# Mutations in a nanobody modeled against YoeB

The target is a putative mRNA interferase YoeB from Bacteroidota.

Target sequence: MTYNIFVSPIAENDIIRHKKDGQVKIVKKIDQLFSDIENNPFKGIGKPEQLNWYKLSRDSLEMWSRRIDKKHRLIYEVNRESGMVKILSAYGHYDDK

Starting nanobody, numbered sequentially: QVQLQESGGGLVQAGGSLRLSCAASGSISSTSTTGWYRQAPGKEREFVATIGRIISAYYADSVKGRFTISRDNAKNTVYLQMNSLKPEDTAVYYCAVNEIVDPETDEEKDYWGQGTQVTVSS

Predicted starting complex, target first:
Amino acid sequence: MTYNIFVSPIAENDIIRHKKDGQVKIVKKIDQLFSDIENNPFKGIGKPEQLNWYKLSRDSLEMWSRRIDKKHRLIYEVNRESGMVKILSAYGHYDDK
Amino acid sequence: QVQLQESGGGLVQAGGSLRLSCAASGSISSTSTTGWYRQAPGKEREFVATIGRIISAYYADSVKGRFTISRDNAKNTVYLQMNSLKPEDTAVYYCAVNEIVDPETDEEKDYWGQGTQVTVSS
């Protein structure tokens, strides 16, 4: 089952920042990550990692990250019931909380 | 393995238009991206445009508004429409495909075409 990707306004602005900064490789990598996440949000490129520092929602929500490069991570939320992936962030490194 | 064949280069007067084609043969993975690069004599190769599977097209500032990248998935072909050409656009234009060949290490492989000469006369 392929997943449908929704890019949040925050993540969309993050991608625009990379474009404005002339970061060709980052923009290409994000597109590659999106394509791979559509096929399988849990395995693939970018060293997928479930973020366990949040409690998981009872409604099948899981938070995941993939590596864009040394500085940046792609943070996304997977809903197994709906088959939806919401891209939450595409800039910076997430904080440990 | 991917092989790339470019076409559509040539000589054109300033203000004119050309359309470059990049036909890909072989298997292209879902994680691949395709782009155009160019190299003028005595200069380093520079980025021109890229088109992904999901993210909209992205252009170098020097060509934005004049060049358009597009894709025909049925033909495995990517195009570069070049309008309002200037003498500074004179270069060998290369098509490139980047794909990730090992998801464990994110190892990449680049495939390049042989290049097509574009010459813009004043």

All structures and binding outcomes given here are computed, and none rests on an experimental measurement.

Trial 1. When Thr31→Asn, Ser32→Asn and Tyr58→Val are modeled together, the complex is destabilized relative to the starting design, which remains the incumbent. In CDR1, Thr31 makes a backbone hydrogen bond to target Gln32 and rests against target Asp36 and Ile45, while Ser32 only grazes the target. In CDR2, Tyr58 lies against target Lys19 and Val24 and hydrogen-bonds to the Lys19 backbone. The variant cannot be placed reliably, and the loss cannot be assigned to any one mutation.

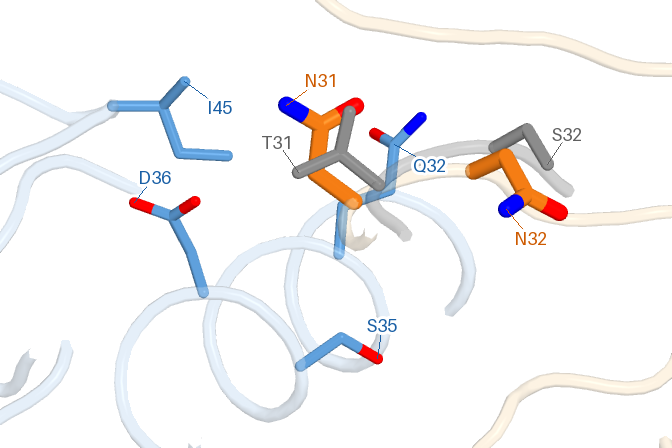
Thr31→Asn and Ser32→Asn near target Gln32, Ser35, Asp36 and Ile45, with old side chains gray, new ones orange and target residues blue. Dashes in these pictures mark polar contacts in a single prediction; the text follows the consensus of the predictions, so the two can differ.

Trial 2. What Thr33→Tyr, Thr50→Ile and Ile55→Ser produce is weaker predicted binding, and the variant is dropped. Thr33 in CDR1 sits against target Lys28 and Gln32, whereas Thr50 in CDR2 hardly reaches the target. Ile55, also in CDR2, contacts the hydrophobic target residues Ile30 and Phe34. A serine there would offer little nonpolar surface, and a tyrosine at 33 might crowd the target helix, but no dependable pose emerges to confirm either idea.

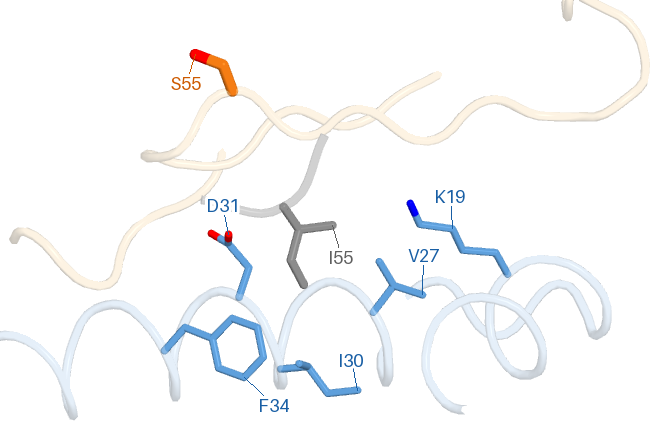
Ile55→Ser, overlaid on the incumbent's pose, with target Lys19, Val27, Ile30, Asp31 and Phe34.

Trial 3. In a word, the prediction for Ser32→Ala is neutral. This CDR1 serine only brushes target Gln32, and the alanine makes no lasting contact, so the hydroxyl appears to contribute little. The incumbent is unchanged.

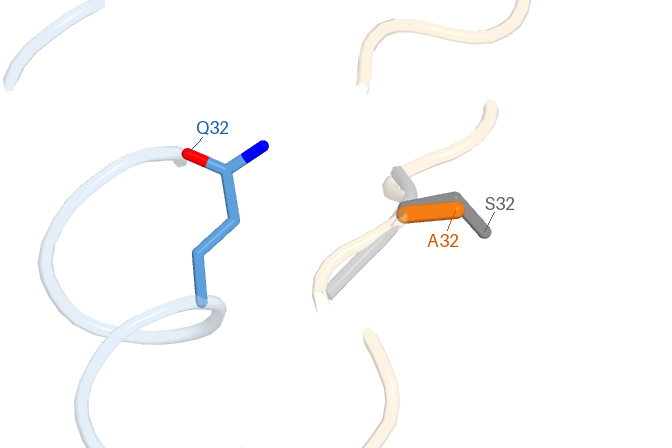
Ser32→Ala beside target Gln32.

Trial 4. Under Gly52→Ala, predicted binding is essentially unaffected. The added methyl in CDR2 meets target Asp31, which the glycine scarcely reaches. Nearby, binder Ile55 exchanges target Ile30 for Ile15 and loses its backbone hydrogen bond to Asp31, while binder Ser56 gains one to target Lys19. Gains and losses seem to cancel, and Gly52 stays.

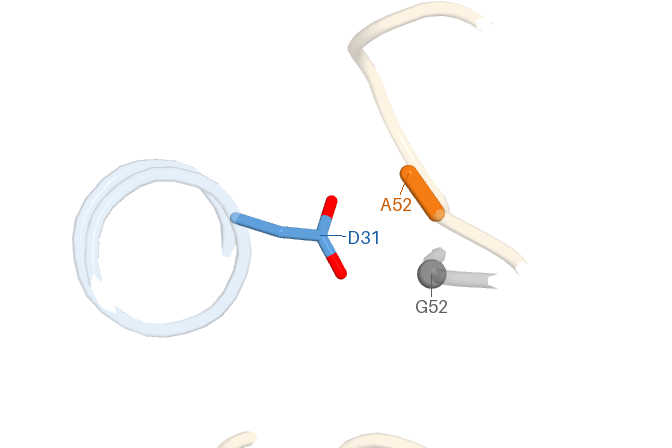
Gly52→Ala beside target Asp31.

Trial 5. Variant Asp106→Gln is predicted to be affinity-lowering. Asp106 in CDR3 forms a salt bridge with target Lys29 and a hydrogen bond to the backbone of target Gly46, linking a helix and a loop. Glutamine can hydrogen-bond but has no charge, and the variant's position on the target becomes uncertain. The carboxylate probably anchors CDR3, and it is retained.

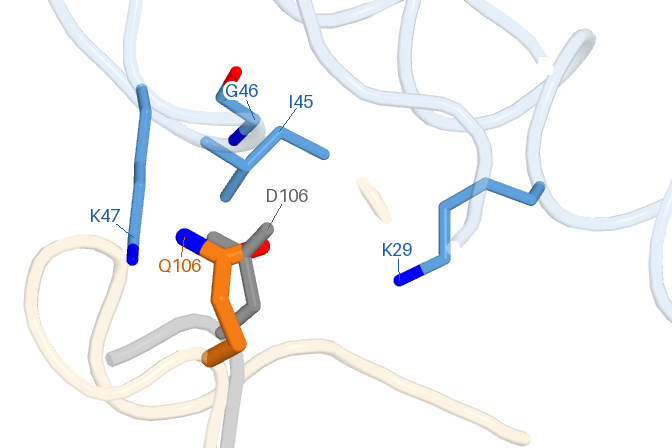
Asp106→Gln with target Lys29, Ile45, Gly46 and Lys47.

Trial 6. For Ser30→Glu, Arg53→Phe and Pro103→Arg, the computed effect on binding is unfavorable. In the incumbent, Ser30 in CDR1 hydrogen-bonds to target Asn39, Arg53 in CDR2 hydrogen-bonds to target Ser35 and Asp31, and Pro103 in CDR3 lies on target Gly44 and Ile45. Glutamate would bring negative charge toward an acidic stretch of helix, and phenylalanine has no polar side-chain group. With no trustworthy pose the effects cannot be separated, and none of the mutations is kept.

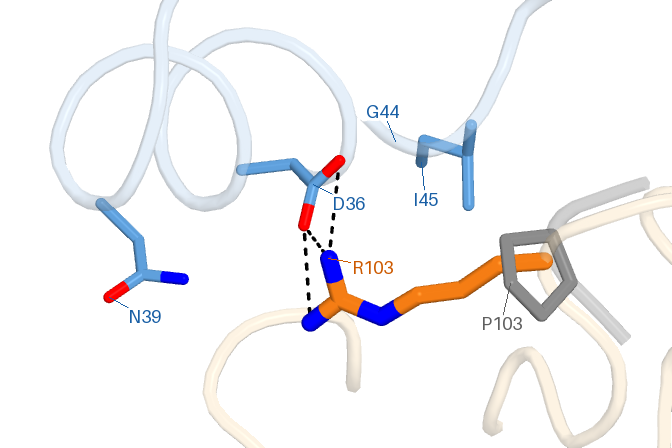
Pro103→Arg with target Asp36, Asn39, Gly44 and Ile45.

Trial 7. When Thr50→Ser, Ile100→Thr and Glu104→Phe are modeled, the complex is destabilized, so the incumbent stands. Thr50 and the CDR3 residue Glu104 are marginal contacts, near target Lys28 and Lys47 respectively. Ile100, also in CDR3, fits against target Gln32 and Ile45. A smaller, polar threonine could weaken that fit, although it is not tested alone and the variant has no well-defined binding mode.

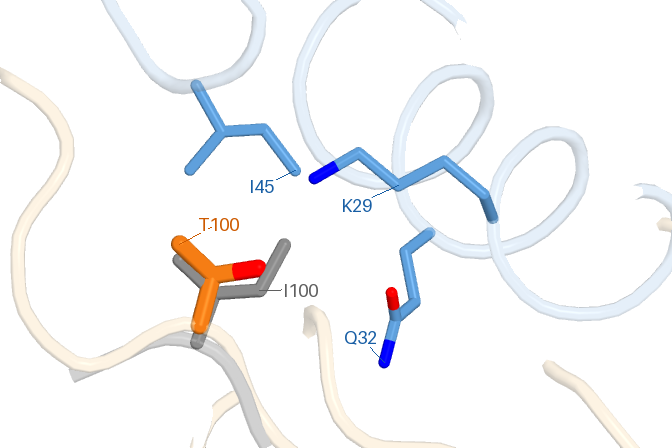
Ile100→Thr with target Lys29, Gln32 and Ile45.

Trial 8. Asn98→Arg produces weaker predicted binding and is discarded. Asn98 in CDR3 engages target Gln32 through both side-chain and backbone hydrogen bonding. The arginine variant cannot be docked with confidence. A long cation is plausibly a poor match for a site that suits a short amide and lies close to target Lys28.

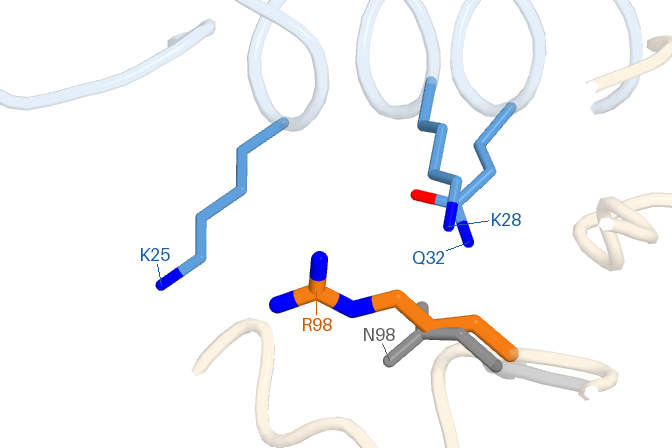
Asn98→Arg with target Lys25, Lys28 and Gln32.

Trial 9. Summed up in a word, the prediction for Thr33→Val, Ile54→Phe and Pro103→Trp is better, and this variant becomes the incumbent. Val33 keeps the threonine's contacts with target Lys28 and Gln32, and Trp103 keeps the proline's with target Gly44 and Ile45. Phe54 in CDR2 preserves the isoleucine's contacts with target Asp31, Phe34 and Glu38 and extends to Ser35 and the strand residue Ile5. Elsewhere, binder Arg53 gains a salt bridge to target Glu38, binder Thr31 shifts from target Asp36 and Ile45 toward Gln32, and framework Tyr37 loses its hydrogen bond to target Lys28. The ring at 54 may fill a hydrophobic patch more completely, but the credit belongs to the set.

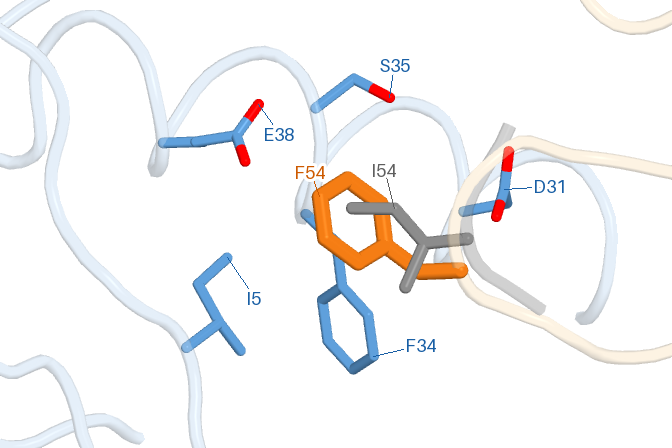
Ile54→Phe with target Ile5, Asp31, Phe34, Ser35 and Glu38.

Trial 10. Under Arg53→Phe and Phe54→Tyr, predicted binding is worse, and neither is adopted. The first mutation removes the charge that pairs with target Glu38. The second adds a hydroxyl to the ring that rests against target Ile5 and Phe34. Either could be costly, and the modeling yields no reliable pose to distinguish them.

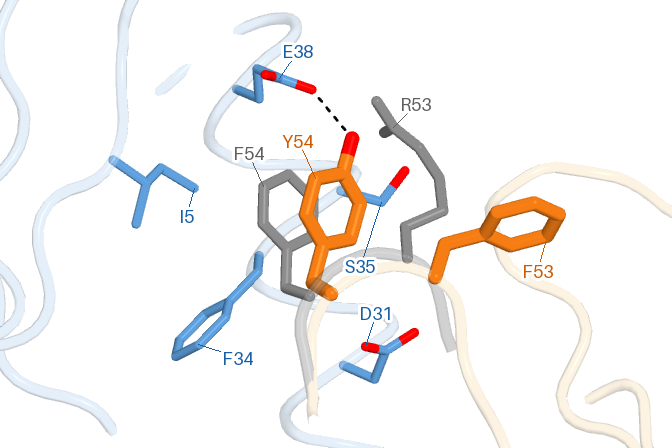
Phe54→Tyr and Arg53→Phe with target Ile5, Asp31, Phe34, Ser35 and Glu38.

Trial 11. Variant Ile100→Leu is computed to be affinity-lowering. Leucine still touches target Ile45 but no longer Gln32. Although new hydrogen bonds form to target Lys19 and Lys28, CDR3 loses hold elsewhere: Asn98 gives up its side-chain bond to target Gln32, Trp103 leaves target Gly44, and Asp106 loses the target Gly46 backbone. Because the two residues are isomers, shape probably matters here as well as hydrophobicity. Ile100 stays.

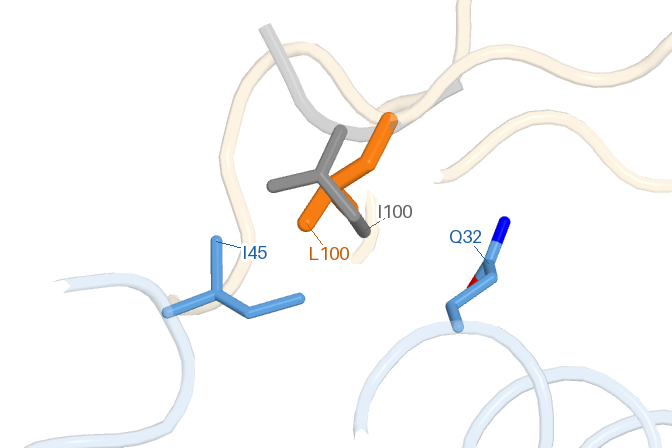
Ile100→Leu with target Gln32 and Ile45.

Trial 12. For Asp106→Tyr, the predicted effect is strongly unfavorable, and the aspartate is kept. Tyrosine cannot form the salt bridge to target Lys29, and no credible pose is found. The penalty exceeds that for glutamine, which suggests that bulk beside the target's Gly46 loop compounds the loss of charge.

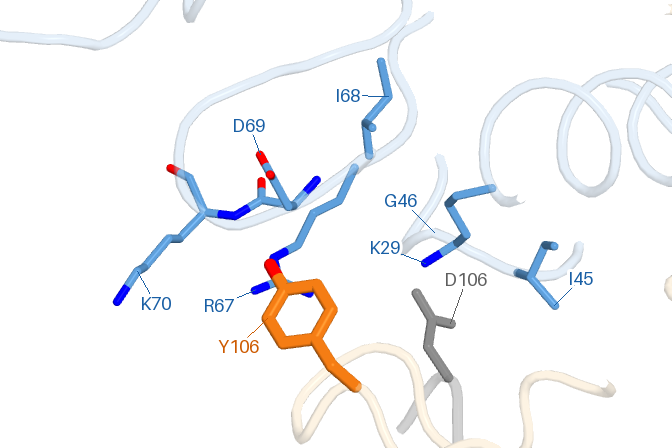
Asp106→Tyr, overlaid on the incumbent's pose, with target Lys29, Ile45, Gly46 and Arg67 to Lys70.

Trial 13. When Phe54→Tyr, Ala57→Phe and Glu104→Phe are modeled, the complex is destabilized and the incumbent holds. Ala57 in CDR2 only skims target Lys19, and Glu104 now makes a backbone hydrogen bond to target Lys47. The mutations put large rings at these peripheral sites and a hydroxyl at the hydrophobic contact made by Phe54. The variant's placement is uncertain, so the contacts do not identify the cause.

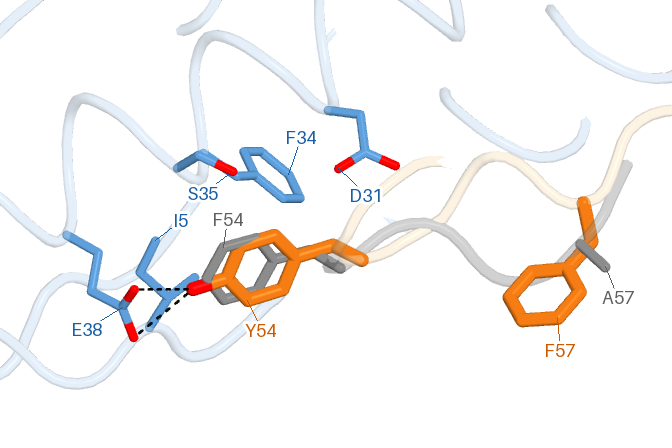
Phe54→Tyr and Ala57→Phe, shown with target Ile5, Asp31, Phe34, Ser35 and Glu38.

Trial 14. What Val33→His produces is weaker predicted binding. Histidine retains the contacts with target Lys28 and Gln32 and adds Asp31, so lost contacts do not explain the result. A larger, polar ring may simply sit less comfortably against the helix than a compact branched side chain does. Val33 is retained.

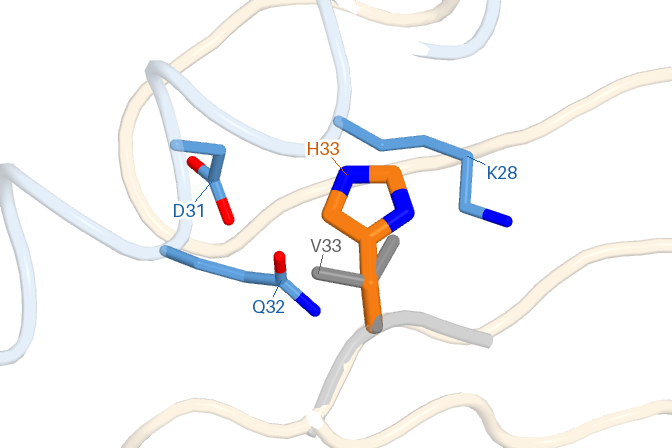
Val33→His with target Lys28, Asp31 and Gln32.

Trial 15. The short verdict on Phe54→Tyr with Asp106→His is much worse predicted binding, and the pair is rejected. Histidine offers target Lys29 no negative charge, while tyrosine alters the contact with target Ile5 and Phe34. No pose is well supported. The result resembles that of Asp106→Tyr alone, although position 54 may contribute.

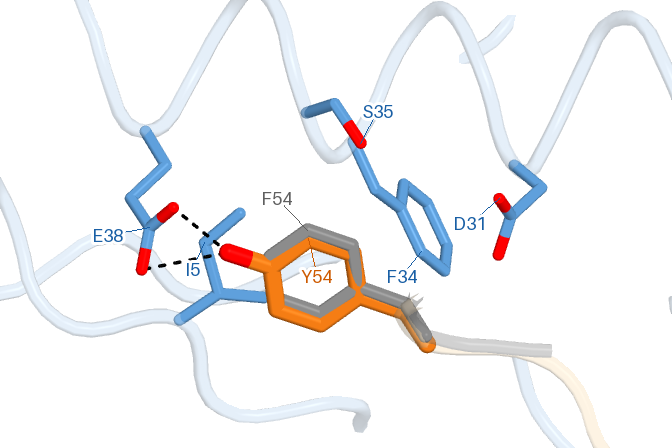
Phe54→Tyr with target Ile5, Asp31, Phe34, Ser35 and Glu38.

Trial 16. Under Phe54→Tyr, Glu104→Gln and Asp106→Glu, modeled binding is worse, and the incumbent is unchanged. Here the pose survives. Tyr54 still contacts target Ile5, Phe34 and Ser35 and now hydrogen-bonds to Glu38. Glu106 keeps the links to target Lys29 and Gly46 and also touches Ile45, consistent with a need for an acid at this position. However, Gln104 loses target Lys47, binder Trp103 loses target Ile45, and binder Asn98 trades its backbone bond to target Gln32 for a hydrogen bond to Lys28. A small displacement of CDR3 may account for the decline.

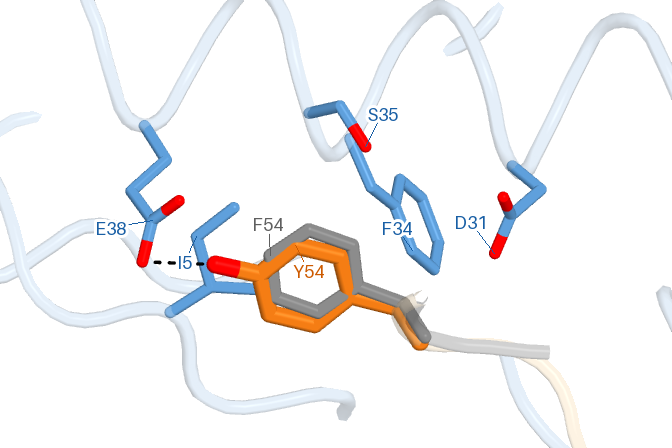
Phe54→Tyr among target Ile5, Asp31, Phe34, Ser35 and Glu38.

Trial 17. Variant Trp103→Lys is predicted to be strongly affinity-enhancing and becomes the incumbent. Like the tryptophan, lysine lies along target Gly44 and Ile45, but it also reaches target Asp36 and forms a salt bridge. Its aliphatic stem apparently preserves the loop contact while its amine adds charge complementarity. Arginine at this position in trial 6 came with other mutations, so that result does not argue against a cation here.

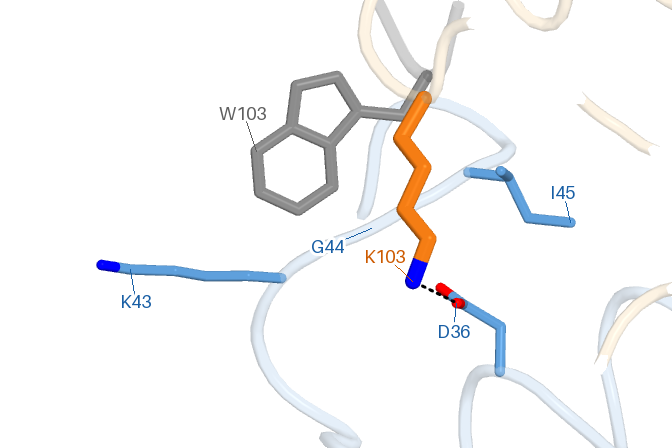
Trp103→Lys with target Asp36, Lys43, Gly44 and Ile45.

Trial 18. For Gly52→Arg, Ala57→Asp and Asp106→Tyr, the computed effect is strongly unfavorable, and the incumbent is retained. Gly52 and Ala57 are only in glancing contact with target Asp31 and Lys19. Their replacements carry charges complementary to those residues, yet the variant finds no convincing pose. Losing the Asp106 salt bridge to target Lys29 could suffice, as in trial 12, so little can be inferred about the CDR2 mutations.

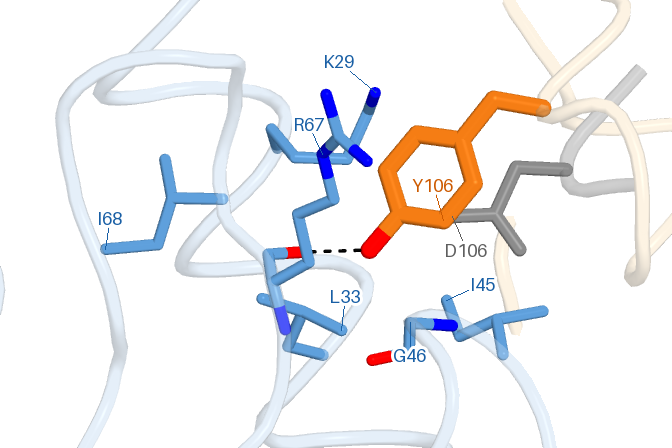
Asp106→Tyr with target Lys29, Leu33, Ile45, Gly46, Arg67 and Ile68.

Trial 19. When Ala57→Pro and Tyr58→Val are modeled, the complex is stabilized, and both are carried forward. Pro57 makes a backbone hydrogen bond to target Lys19, which the alanine only skims. Val58 gives up the tyrosine's hydrogen bond and its contact with target Val24, but stays against Lys19 and reaches Val27. Binder Val33 loses a contact with target Asp31. Proline may stiffen this end of CDR2 in a shape that suits the valine. Neither mutation is isolated, and Tyr58→Val was also part of the poorer variant in trial 1, so context probably matters.

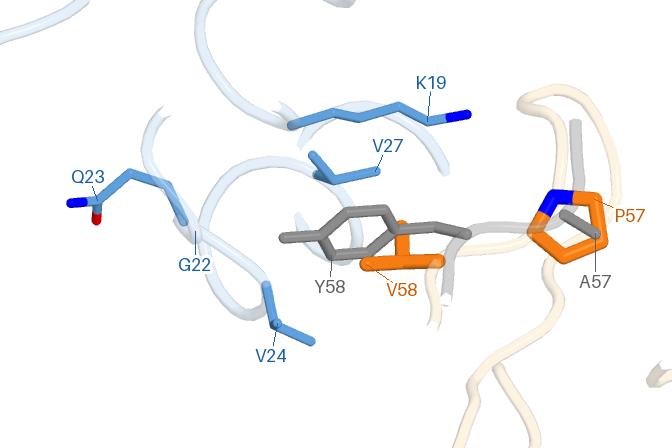
Tyr58→Val and Ala57→Pro with target Lys19, Gly22, Gln23, Val24 and Val27.

The best design overall is that of trial 19, which carries Thr33→Val, Ile54→Phe, Ala57→Pro, Tyr58→Val and Pro103→Lys. Its interface is modeled with confidence, and it is predicted to bind far better than the starting nanobody.

Final sequence: QVQLQESGGGLVQAGGSLRLSCAASGSISSTSVTGWYRQAPGKEREFVATIGRFISPVYADSVKGRFTISRDNAKNTVYLQMNSLKPEDTAVYYCAVNEIVDKETDEEKDYWGQGTQVTVSS

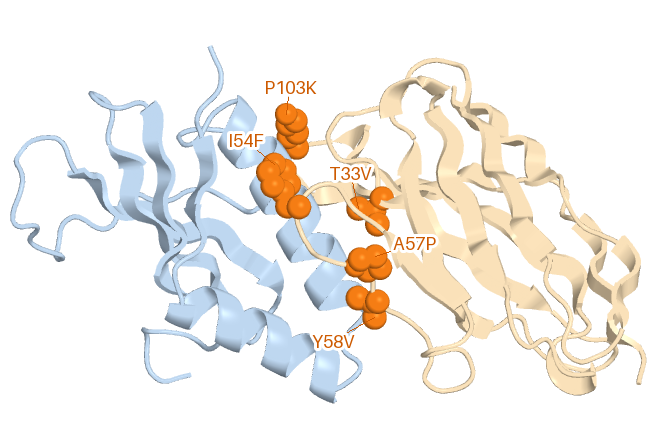
The whole final complex, with the target pale blue, the binder pale orange and side chains that differ from the start as orange spheres.

Against this target, the predictions favor hydrophobic CDR2 residues on the helical face: Phe54 at target Ile5 and Phe34, Ile55 at target Ile15, Val27, Ile30 and Phe34, and Pro57 with Val58 near target Lys19. Backbone hydrogen bonds to target Asp31 accompany this packing. Around target Gln32, they favor a compact residue at binder position 33, a short amide at 98 and isoleucine at 100. They also favor matched charges, most clearly Asp106 opposite target Lys29 and Lys103 opposite target Asp36, with Arg53 pairing with target Glu38.

The predictions disfavor uncharged residues at binder position 106, especially rings, as well as arginine at 98, leucine at 100 and histidine at 33. Tyrosine at 54 and phenylalanine at 53 occur only in variants with weaker predicted binding, although neither is tested alone. Alanine at 32 or 52 is tolerated without predicted gain.